# A nanobody interface with a Mesorhizobium RNA-binding protein

The target, an RNA-binding protein from Mesorhizobium: MSLSRCRGVYWPADLNMLQRVFERLCTERRLAKKDRDQRDRLAMEVFQVFDDGTKDEAELLRAISKRRQA

The starting binder, a nanobody (VHH): EVKLVESGGGLVQPGGSLRLSCAASGGVFRLYAMGWYRQTPGKQRDLVADISSSGSTNYGDSVKGRFTISRDNTKNTVYLQMNSLKPEDTAVYYCARGSGFLLSGDPDDVDYWGQGTQVTVSS

Predicted starting complex, target first:
């Protein structure tokens, strides 16, 4: 069921938070706008972790940053 | 690779209507803001309308009340219903996928452009 939760039914406040998380992770990983494939993969990862139950901004950042290190 | 294909452009008389469609393939469509921009010769691409993945919308001042943007995430398609068309609406219309999830309206925040479809409003 990969990406099954990315059907575009999100509250505006959640999108704002997901955007902040995505932008911060792009900055930390030095992903420029030209790095489109890597940015798309990161966007999918952010939404997947959110859809799996991690709804808090700080927890999302920590979870996805630690997965990179692991 | 994301590919955006516009259709529905053409020649129409003032006061007429057209419906533009943009089919997206490749990449992840449903997460990103989508939009329509237009360009006349010698000018920059201007926002016509954009729509977020949650369905929030924004419109350029000159088209408010006449144009309606919508999206169908199950078909990976964005639409622009254009009513009450005027000669000043004549332009090449471009479908765009934004670089983020929120409305921007800035062409510099567009990741992918379609090839464009000509809309000509003339008697």
């Amino acid at each position: 069921m990969s990406l099954s939760r990315c059907r575009g039914v999100y509250w505006p406040a959640d999108l704002n938070m997901l955007q902040r998380v995505f932008e911060r992770l792009c900055t930390e990983r030095r992903l420029a706008k030209k790095d489109r494939d890597q940015r798309d993969r990161l966007a999918m990862e952010v939404f997947q972790v959110f859809d799996d139950g991690t709804k808090d901004e700080a927890e999302l950042l920590r979870a996805i940053s630690k997965r990179r290190q692991a | 690779e994301v590919k955006l294909v516009e259709s529905g452009g053409g020649l129409v008389q003032p006061g007429g209507s057209l419906r533009l469609s943009c089919a997206a393939s490749g990449g992840v469509f449903r997460l990103y803001a989508m939009g329509w921009y237009r360009q006349t010769p010698g000018k920059q691409r201007d926002l016509v309308a954009d729509i977020s993945s949650s369905g929030s919308t924004n419109y350029g001042d000159s088209v408010k009340g006449r144009f309606t943007i919508s999206r169908d995430n199950t078909k990976n398609t964005v639409y622009l219903q254009m009513n009450s068309l005027k000669p000043e609406d004549t332009a090449v219309y471009y479908c765009a996928r934004g670089s983020g999830f929120l409305l921007s309206g800035d062409p510099d925040d567009v990741d992918y452009w379609g090839q464009g479809t000509q809309v000509t409003v003339s008697s």

The site was mostly helical. Binder F101 and L102, in the CDR3 loop, covered a largely nonpolar surface that included target L15, L18, F22 and F47, while V28 and L31 of CDR1 rested on target M44. Nearby, target K33, R36 and D40 formed a charged edge facing binder Y32, R97, D109, D111 and Y112. Residues are numbered sequentially along each chain, without an antibody numbering scheme.

Every structure and binding effect described here was computed, and none was measured. Each variant was built on the best design so far, called the incumbent, and substitutions always refer to the binder.

## The charged edge and its surroundings

R97L replaced a CDR3 arginine that formed a salt bridge with target D40. Against the incumbent, the variant was predicted to lose on affinity. The leucine found no lasting partner, and binder D111 lost its backbone hydrogen bond to target R36. Leucine cannot pair with a carboxylate, so the missing bridge was the likely cost.

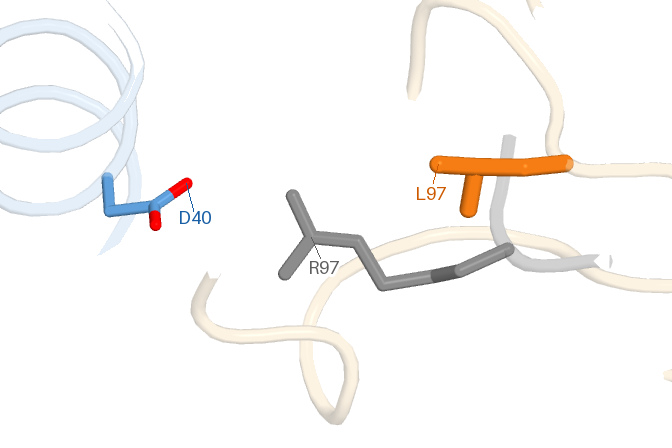
R97L is shown beside target D40, with the old side chain in gray, the new one in orange and the target residue in blue. Only one of the repeated predictions is pictured each time, with dashes for its possible hydrogen bonds; the text goes by what most predictions agree on, which may be fewer bonds.

S53A/S99D changed two serines, the first grazing target G8 and L15, the second target F22, K33 and R39. Our calculations indicated that the pair was roughly neutral toward complex formation, and it was not kept. Binder A53 settled against target L15, while D99 made a salt bridge with target K33 and a backbone hydrogen bond to R39. The cost of stripping water from an aspartate may have offset these gains.

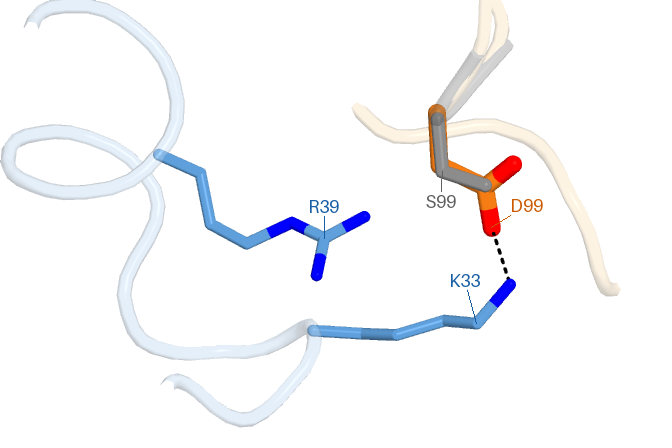
S99D is shown with target K33 and R39.

## CDR1, CDR2 and the base of CDR3

V28P/S53A altered the valine lying on target M44 and the serine at the fringe of target G8 and L15. With both applied, predicted binding was enhanced, and this variant became the incumbent. Binder P28 touched target D40 as well as M44, and A53 again met target L15. Proline may have steadied CDR1 by restricting its backbone, and alanine suits a nonpolar neighbor, but neither substitution was tested alone.

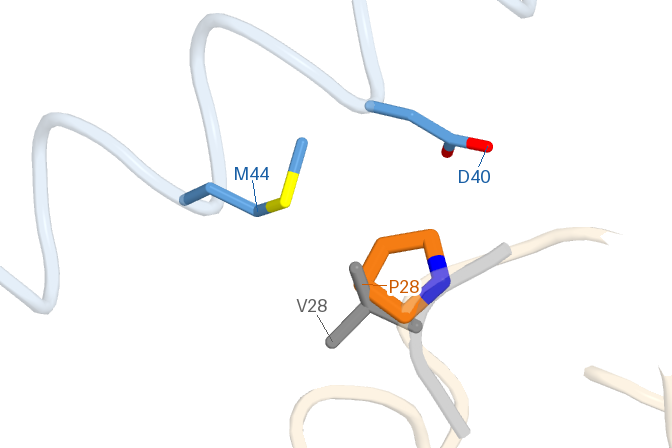
V28P is shown with target D40 and M44.

P28V/S54G removed that proline from target D40 and M44 and trimmed a CDR2 serine that brushed target Y10 and L15. Against the incumbent, the variant lost heavily on computed affinity. Valine reached the same target residues as proline, and glycine stayed peripheral. Binder D109 lost its salt bridge to target K33, while D111 gained one to target R36. These contacts hardly explained so large a drop, though both substitutions could have loosened their loops.

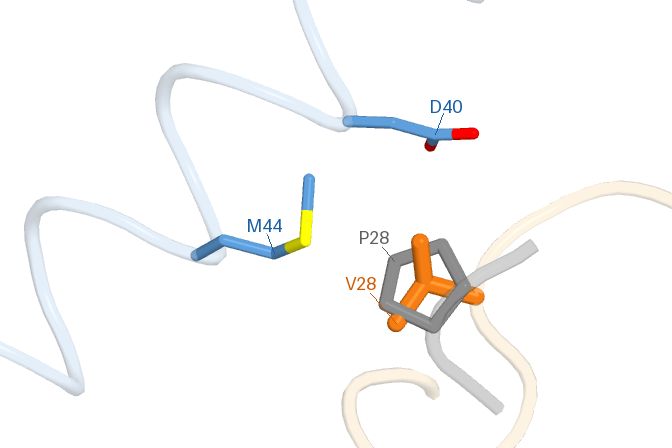
P28V is shown beside target D40 and M44.

R97P put proline in place of the arginine paired with target D40. Our calculations indicated that it strongly disfavored complex formation. The binder could not be placed reliably on the target, so no new contacts could be read. Like leucine, proline removed the positive charge, and it may also have distorted the base of CDR3.

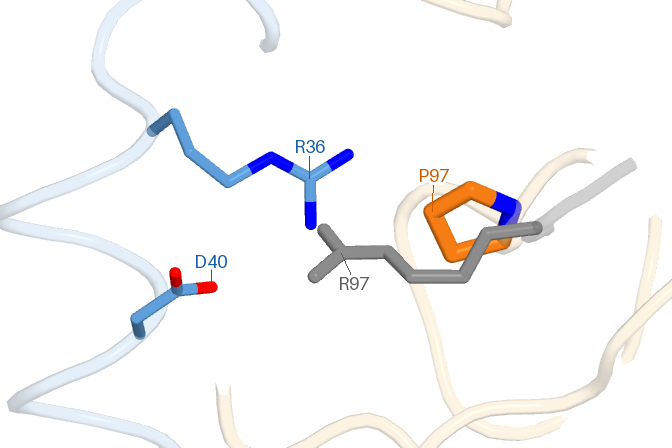
R97P is shown with target R36 and D40.

P28V/R30S exchanged the proline on target D40 and M44 and an arginine that only skimmed target Y10. With the pair applied, modelled binding was reduced. Binder V28 retained only target M44, and S30 lay loosely near target R7 and G8. Both variants that restored valine had now fallen behind, which suggested a preference for proline, although each carried another substitution.

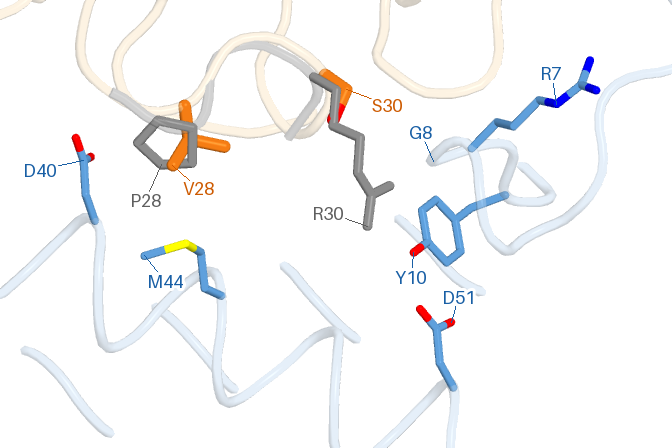
P28V/R30S is shown with target R7, G8, Y10, D40, M44 and D51.

S54G/G98L changed the serine near target Y10 and L15 and a CDR3 glycine with no stable target contact. The variant was predicted to roughly tie on affinity, so the incumbent stayed. Binder G54 grazed target L15, and L98 found no partner. Glycine at 54 thus seemed tolerable here, a reason not to blame it alone for the result of P28V/S54G.

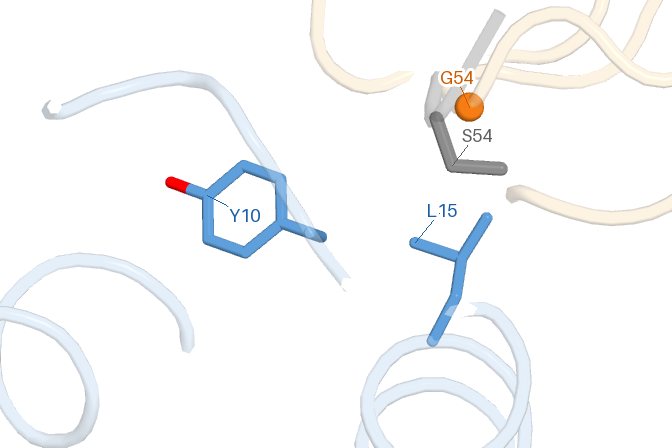
S54G is shown with target Y10 and L15.

## Aromatic side chains at the interface

Y32Q/Y112D replaced two tyrosines, the first hydrogen-bonded to target D40 and the second lying against target R36. Our calculations indicated that the pair strongly disfavored complex formation. Binder Q32 scarcely reached target D40, whereas D112 made a salt bridge with target R36. Binder L31, A53 and F101 each lost some packing. The new charge pair apparently could not make up for the two rings, whose separate contributions remained unknown.

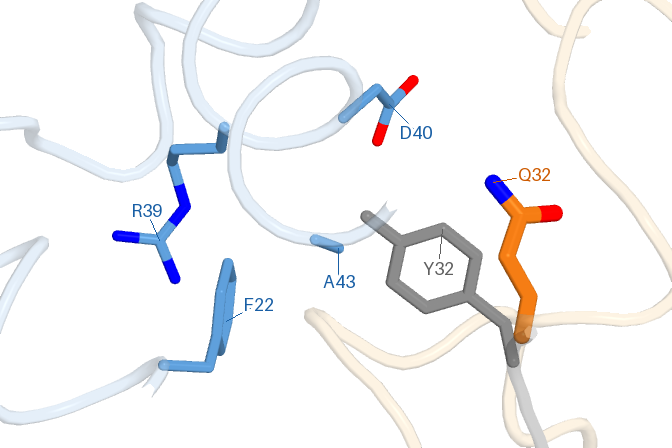
Y32Q is shown with target F22, R39, D40 and A43.

L31Y changed the CDR1 leucine nestled against target A43, M44 and F47. With it applied, predicted binding was enhanced, and Y31 joined P28 and A53 in the incumbent. The tyrosine kept target M44 and F47 but gave up A43. Elsewhere, binder S54 now fitted against target W11, P12 and L15, while F101 lost a contact with target L15. An aromatic ring suits methionine and phenylalanine neighbors, and it may also have shifted the binder enough to seat CDR2.

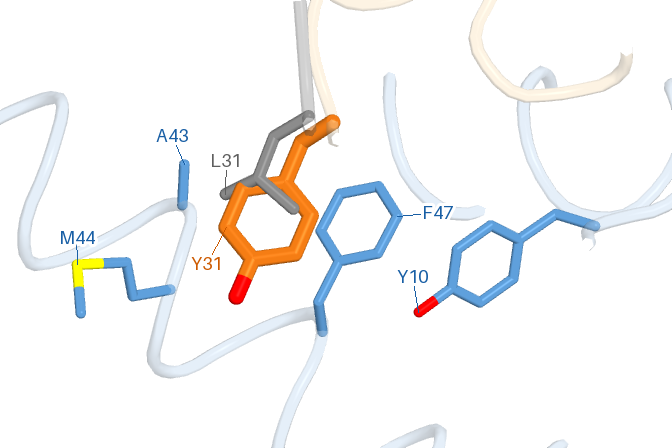
L31Y is shown with target Y10, A43, M44 and F47.

## The flanks at target L15 and R36

A53L/S54W enlarged the alanine on target L15 and the serine now touching target W11, P12 and L15. Against the incumbent, the variant was predicted to lose on affinity by a wide margin. No trustworthy bound arrangement emerged. CDR2 probably sat too close to the target to accommodate this much bulk.

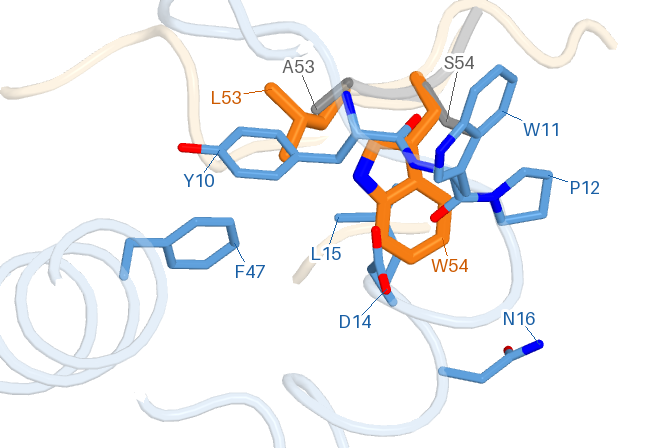
A53L/S54W is laid onto the earlier design's pose, with target Y10, W11, P12, D14, L15, N16 and F47.

D111K/Y112T changed two partners of target R36: the aspartate, which by now held it through packing, a salt bridge and a backbone hydrogen bond, and the tyrosine resting on it. Our calculations indicated that the pair greatly disfavored complex formation. Binder K111 touched target R36, D37 and D40 and formed a salt bridge with D37, but T112 made no steady contact, and P28 and S54 lost some packing. A positive charge beside target R36, together with the missing ring, may have outweighed the new contacts.

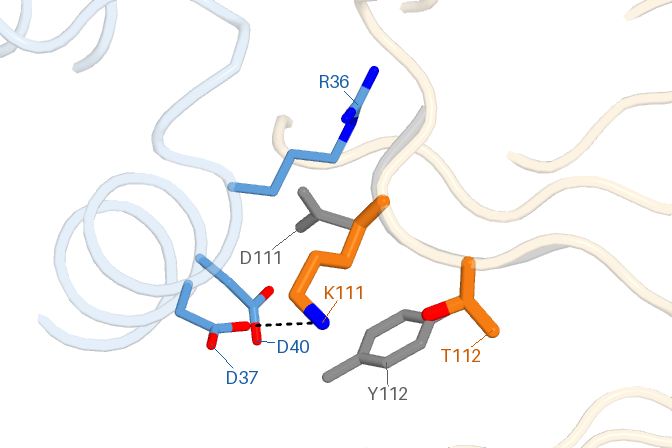
D111K/Y112T is shown with target R36, D37 and D40, with the old binder laid onto the new pose.

S54I/L102D replaced the serine against target W11, P12 and L15 and the leucine spanning target L15, N16 and Q19. With both applied, binding was expected to be sharply reduced. The modelled complex was too uncertain for contacts to be assigned. Burying a carboxylate beside leucine is generally costly, and isoleucine may have crowded CDR2, so either could have been responsible.

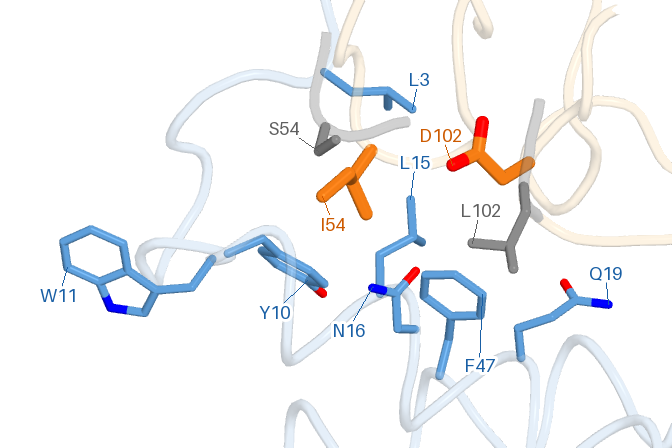
S54I/L102D is shown with target L3, Y10, W11, L15, N16, Q19 and F47.

D111P changed only the aspartate that engaged target R36. Against the incumbent, the variant lost heavily on predicted affinity. Proline preserved the packing and backbone hydrogen bond but could not form the salt bridge. Target D40 gained a hydrogen bond from binder Y112 while losing one from binder Y32, and binder P28 and S54 shed contacts. As with D111K/Y112T, losing the acid coincided with changes in distant loops, suggesting that it helped orient the whole binder.

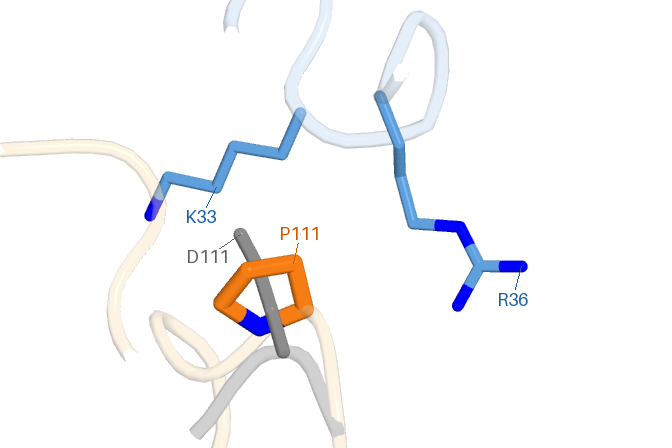
D111P is shown with target K33 and R36.

## The nonpolar surface and the rim of the site

Y31F/S54F removed the hydroxyl from the tyrosine on target M44 and F47 and put a ring in place of the serine on target W11, P12 and L15. Our calculations indicated that this strongly disfavored complex formation. They yielded no dependable placement of the binder. Every variant with a bulky residue at 54 had fared similarly, which pointed to crowding, though a role for the tyrosine hydroxyl could not be excluded.

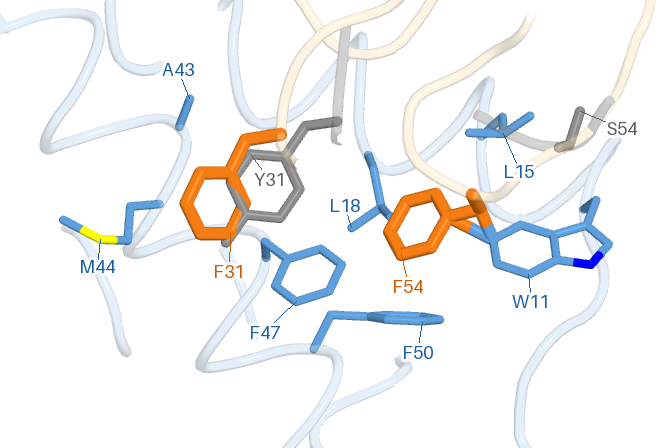
Y31F/S54F is shown with target W11, L15, L18, A43, M44, F47 and F50.

R30Q neutralized a CDR1 arginine in marginal contact with target G8. With it applied, predicted binding was about maintained, and the incumbent kept its arginine. The glutamine made no persistent contact. In contrast to binder R97, this arginine had no salt bridge with the target to lose, which probably made it dispensable.

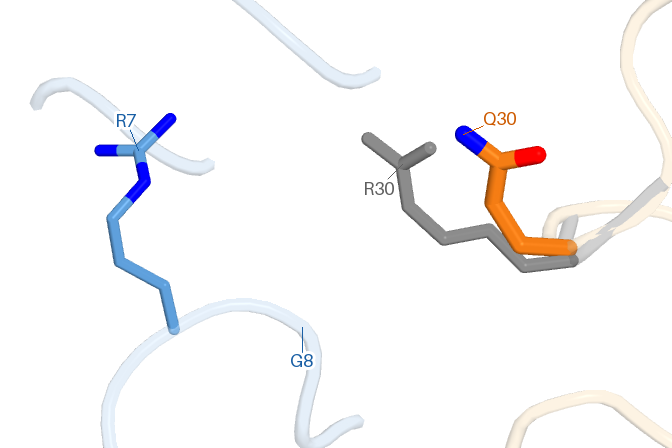
R30Q is shown with target R7 and G8.

S52M lengthened a CDR2 serine that just reached target L15. Against the incumbent, the variant was computed to lose a great deal of affinity. Methionine did pack against target L15, but binder L102 lost its own contact there, and D111 lost its salt bridge to target R36. The long side chain seemed to compete with CDR3 for the same surface, gaining a contact at the expense of more useful ones.

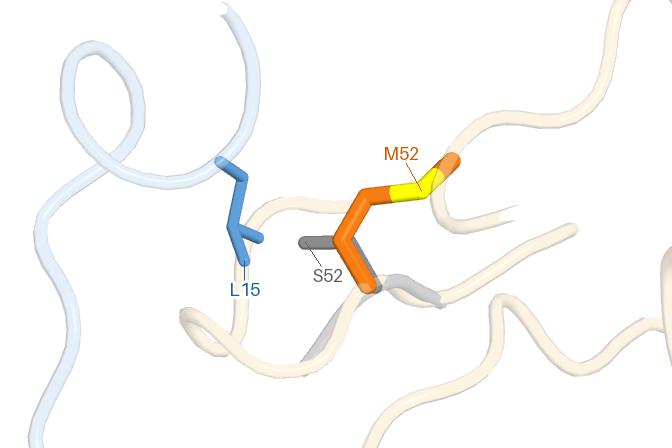
S52M is shown beside target L15.

D108W/Y112G replaced an aspartate with a backbone hydrogen bond to target K33 and the tyrosine on target R36. Our calculations indicated that the pair disfavored complex formation. Binder W108 kept the hydrogen bond, as a backbone interaction allows, but G112 lost touch with the target, and S54 slipped off target W11 and P12. Losing the ring on target R36 was a plausible cause, consistent with the other substitutions at 112, though none was made alone.

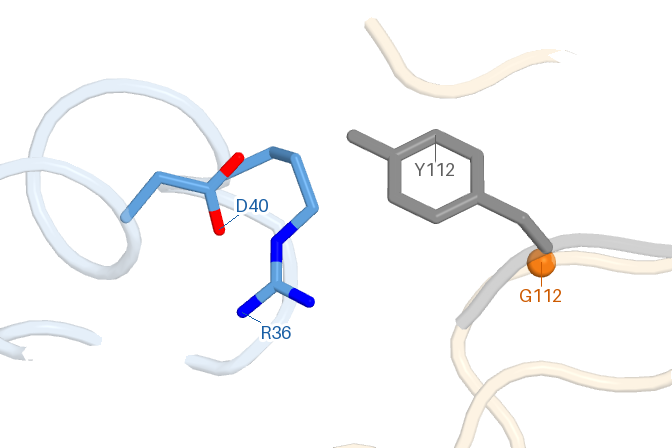
Y112G is shown with target R36 and D40.

F29H/S52T changed a CDR1 phenylalanine with no regular target contact and the serine bordering target L15. With both applied, predicted binding was enhanced, and the variant became the incumbent. Binder H29 still had no partner, and T52 only brushed target L15. However, binder Y32 gained packing against target A43, and S99 a backbone hydrogen bond to target R39. The benefit was probably indirect, perhaps through loop shape, and could not be assigned to either substitution.

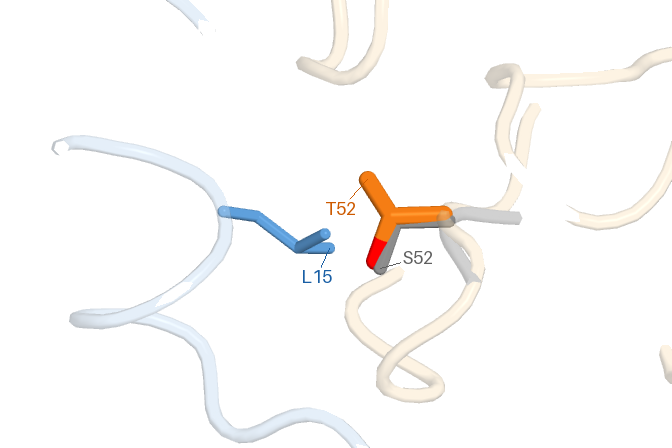
S52T is shown beside target L15.

## The whole interface

The best design overall carried V28P/F29H/L31Y/S52T/S53A. It was predicted to bind far better than the starting nanobody, and its interface was modelled with confidence.

Its sequence: EVKLVESGGGLVQPGGSLRLSCAASGGPHRYYAMGWYRQTPGKQRDLVADITASGSTNYGDSVKGRFTISRDNTKNTVYLQMNSLKPEDTAVYYCARGSGFLLSGDPDDVDYWGQGTQVTVSS

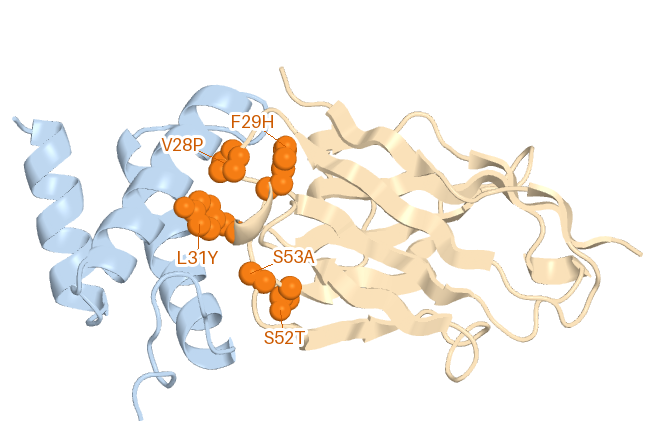
The whole final complex is shown with the target in pale blue, the binder in pale orange and the side chains that differ from the start as orange spheres.

On the nonpolar surface, the predictions favored tyrosine over leucine at binder position 31, against target M44 and F47, and probably proline at 28. Binder F101 covered target L18, Q19, F22, A43 and F47, and binder L102 covered target L15, N16 and Q19. Large hydrophobic side chains looked appropriate at both positions, although 101 was never varied and 102 changed only in a pair.

At the charged edge, the predictions favored a basic residue at binder 97 for target D40 and an acidic one at binder 111 for target R36, each supported by single substitutions. Evidence from pairs also supported keeping binder Y32 on target D40 and binder Y112 on target R36. Binder D109 paired with target K33 but went untested.

Beside target W11, P12 and L15, the predictions favored a compact CDR2, with threonine, alanine and serine at 52, 53 and 54. They argued against bulky side chains in that stretch, against removing the charges at binder 97 and 111 and, less certainly, against an acid at 102. An added salt bridge or hydrophobic contact did not ensure better predicted binding, especially when established contacts were lost along the way.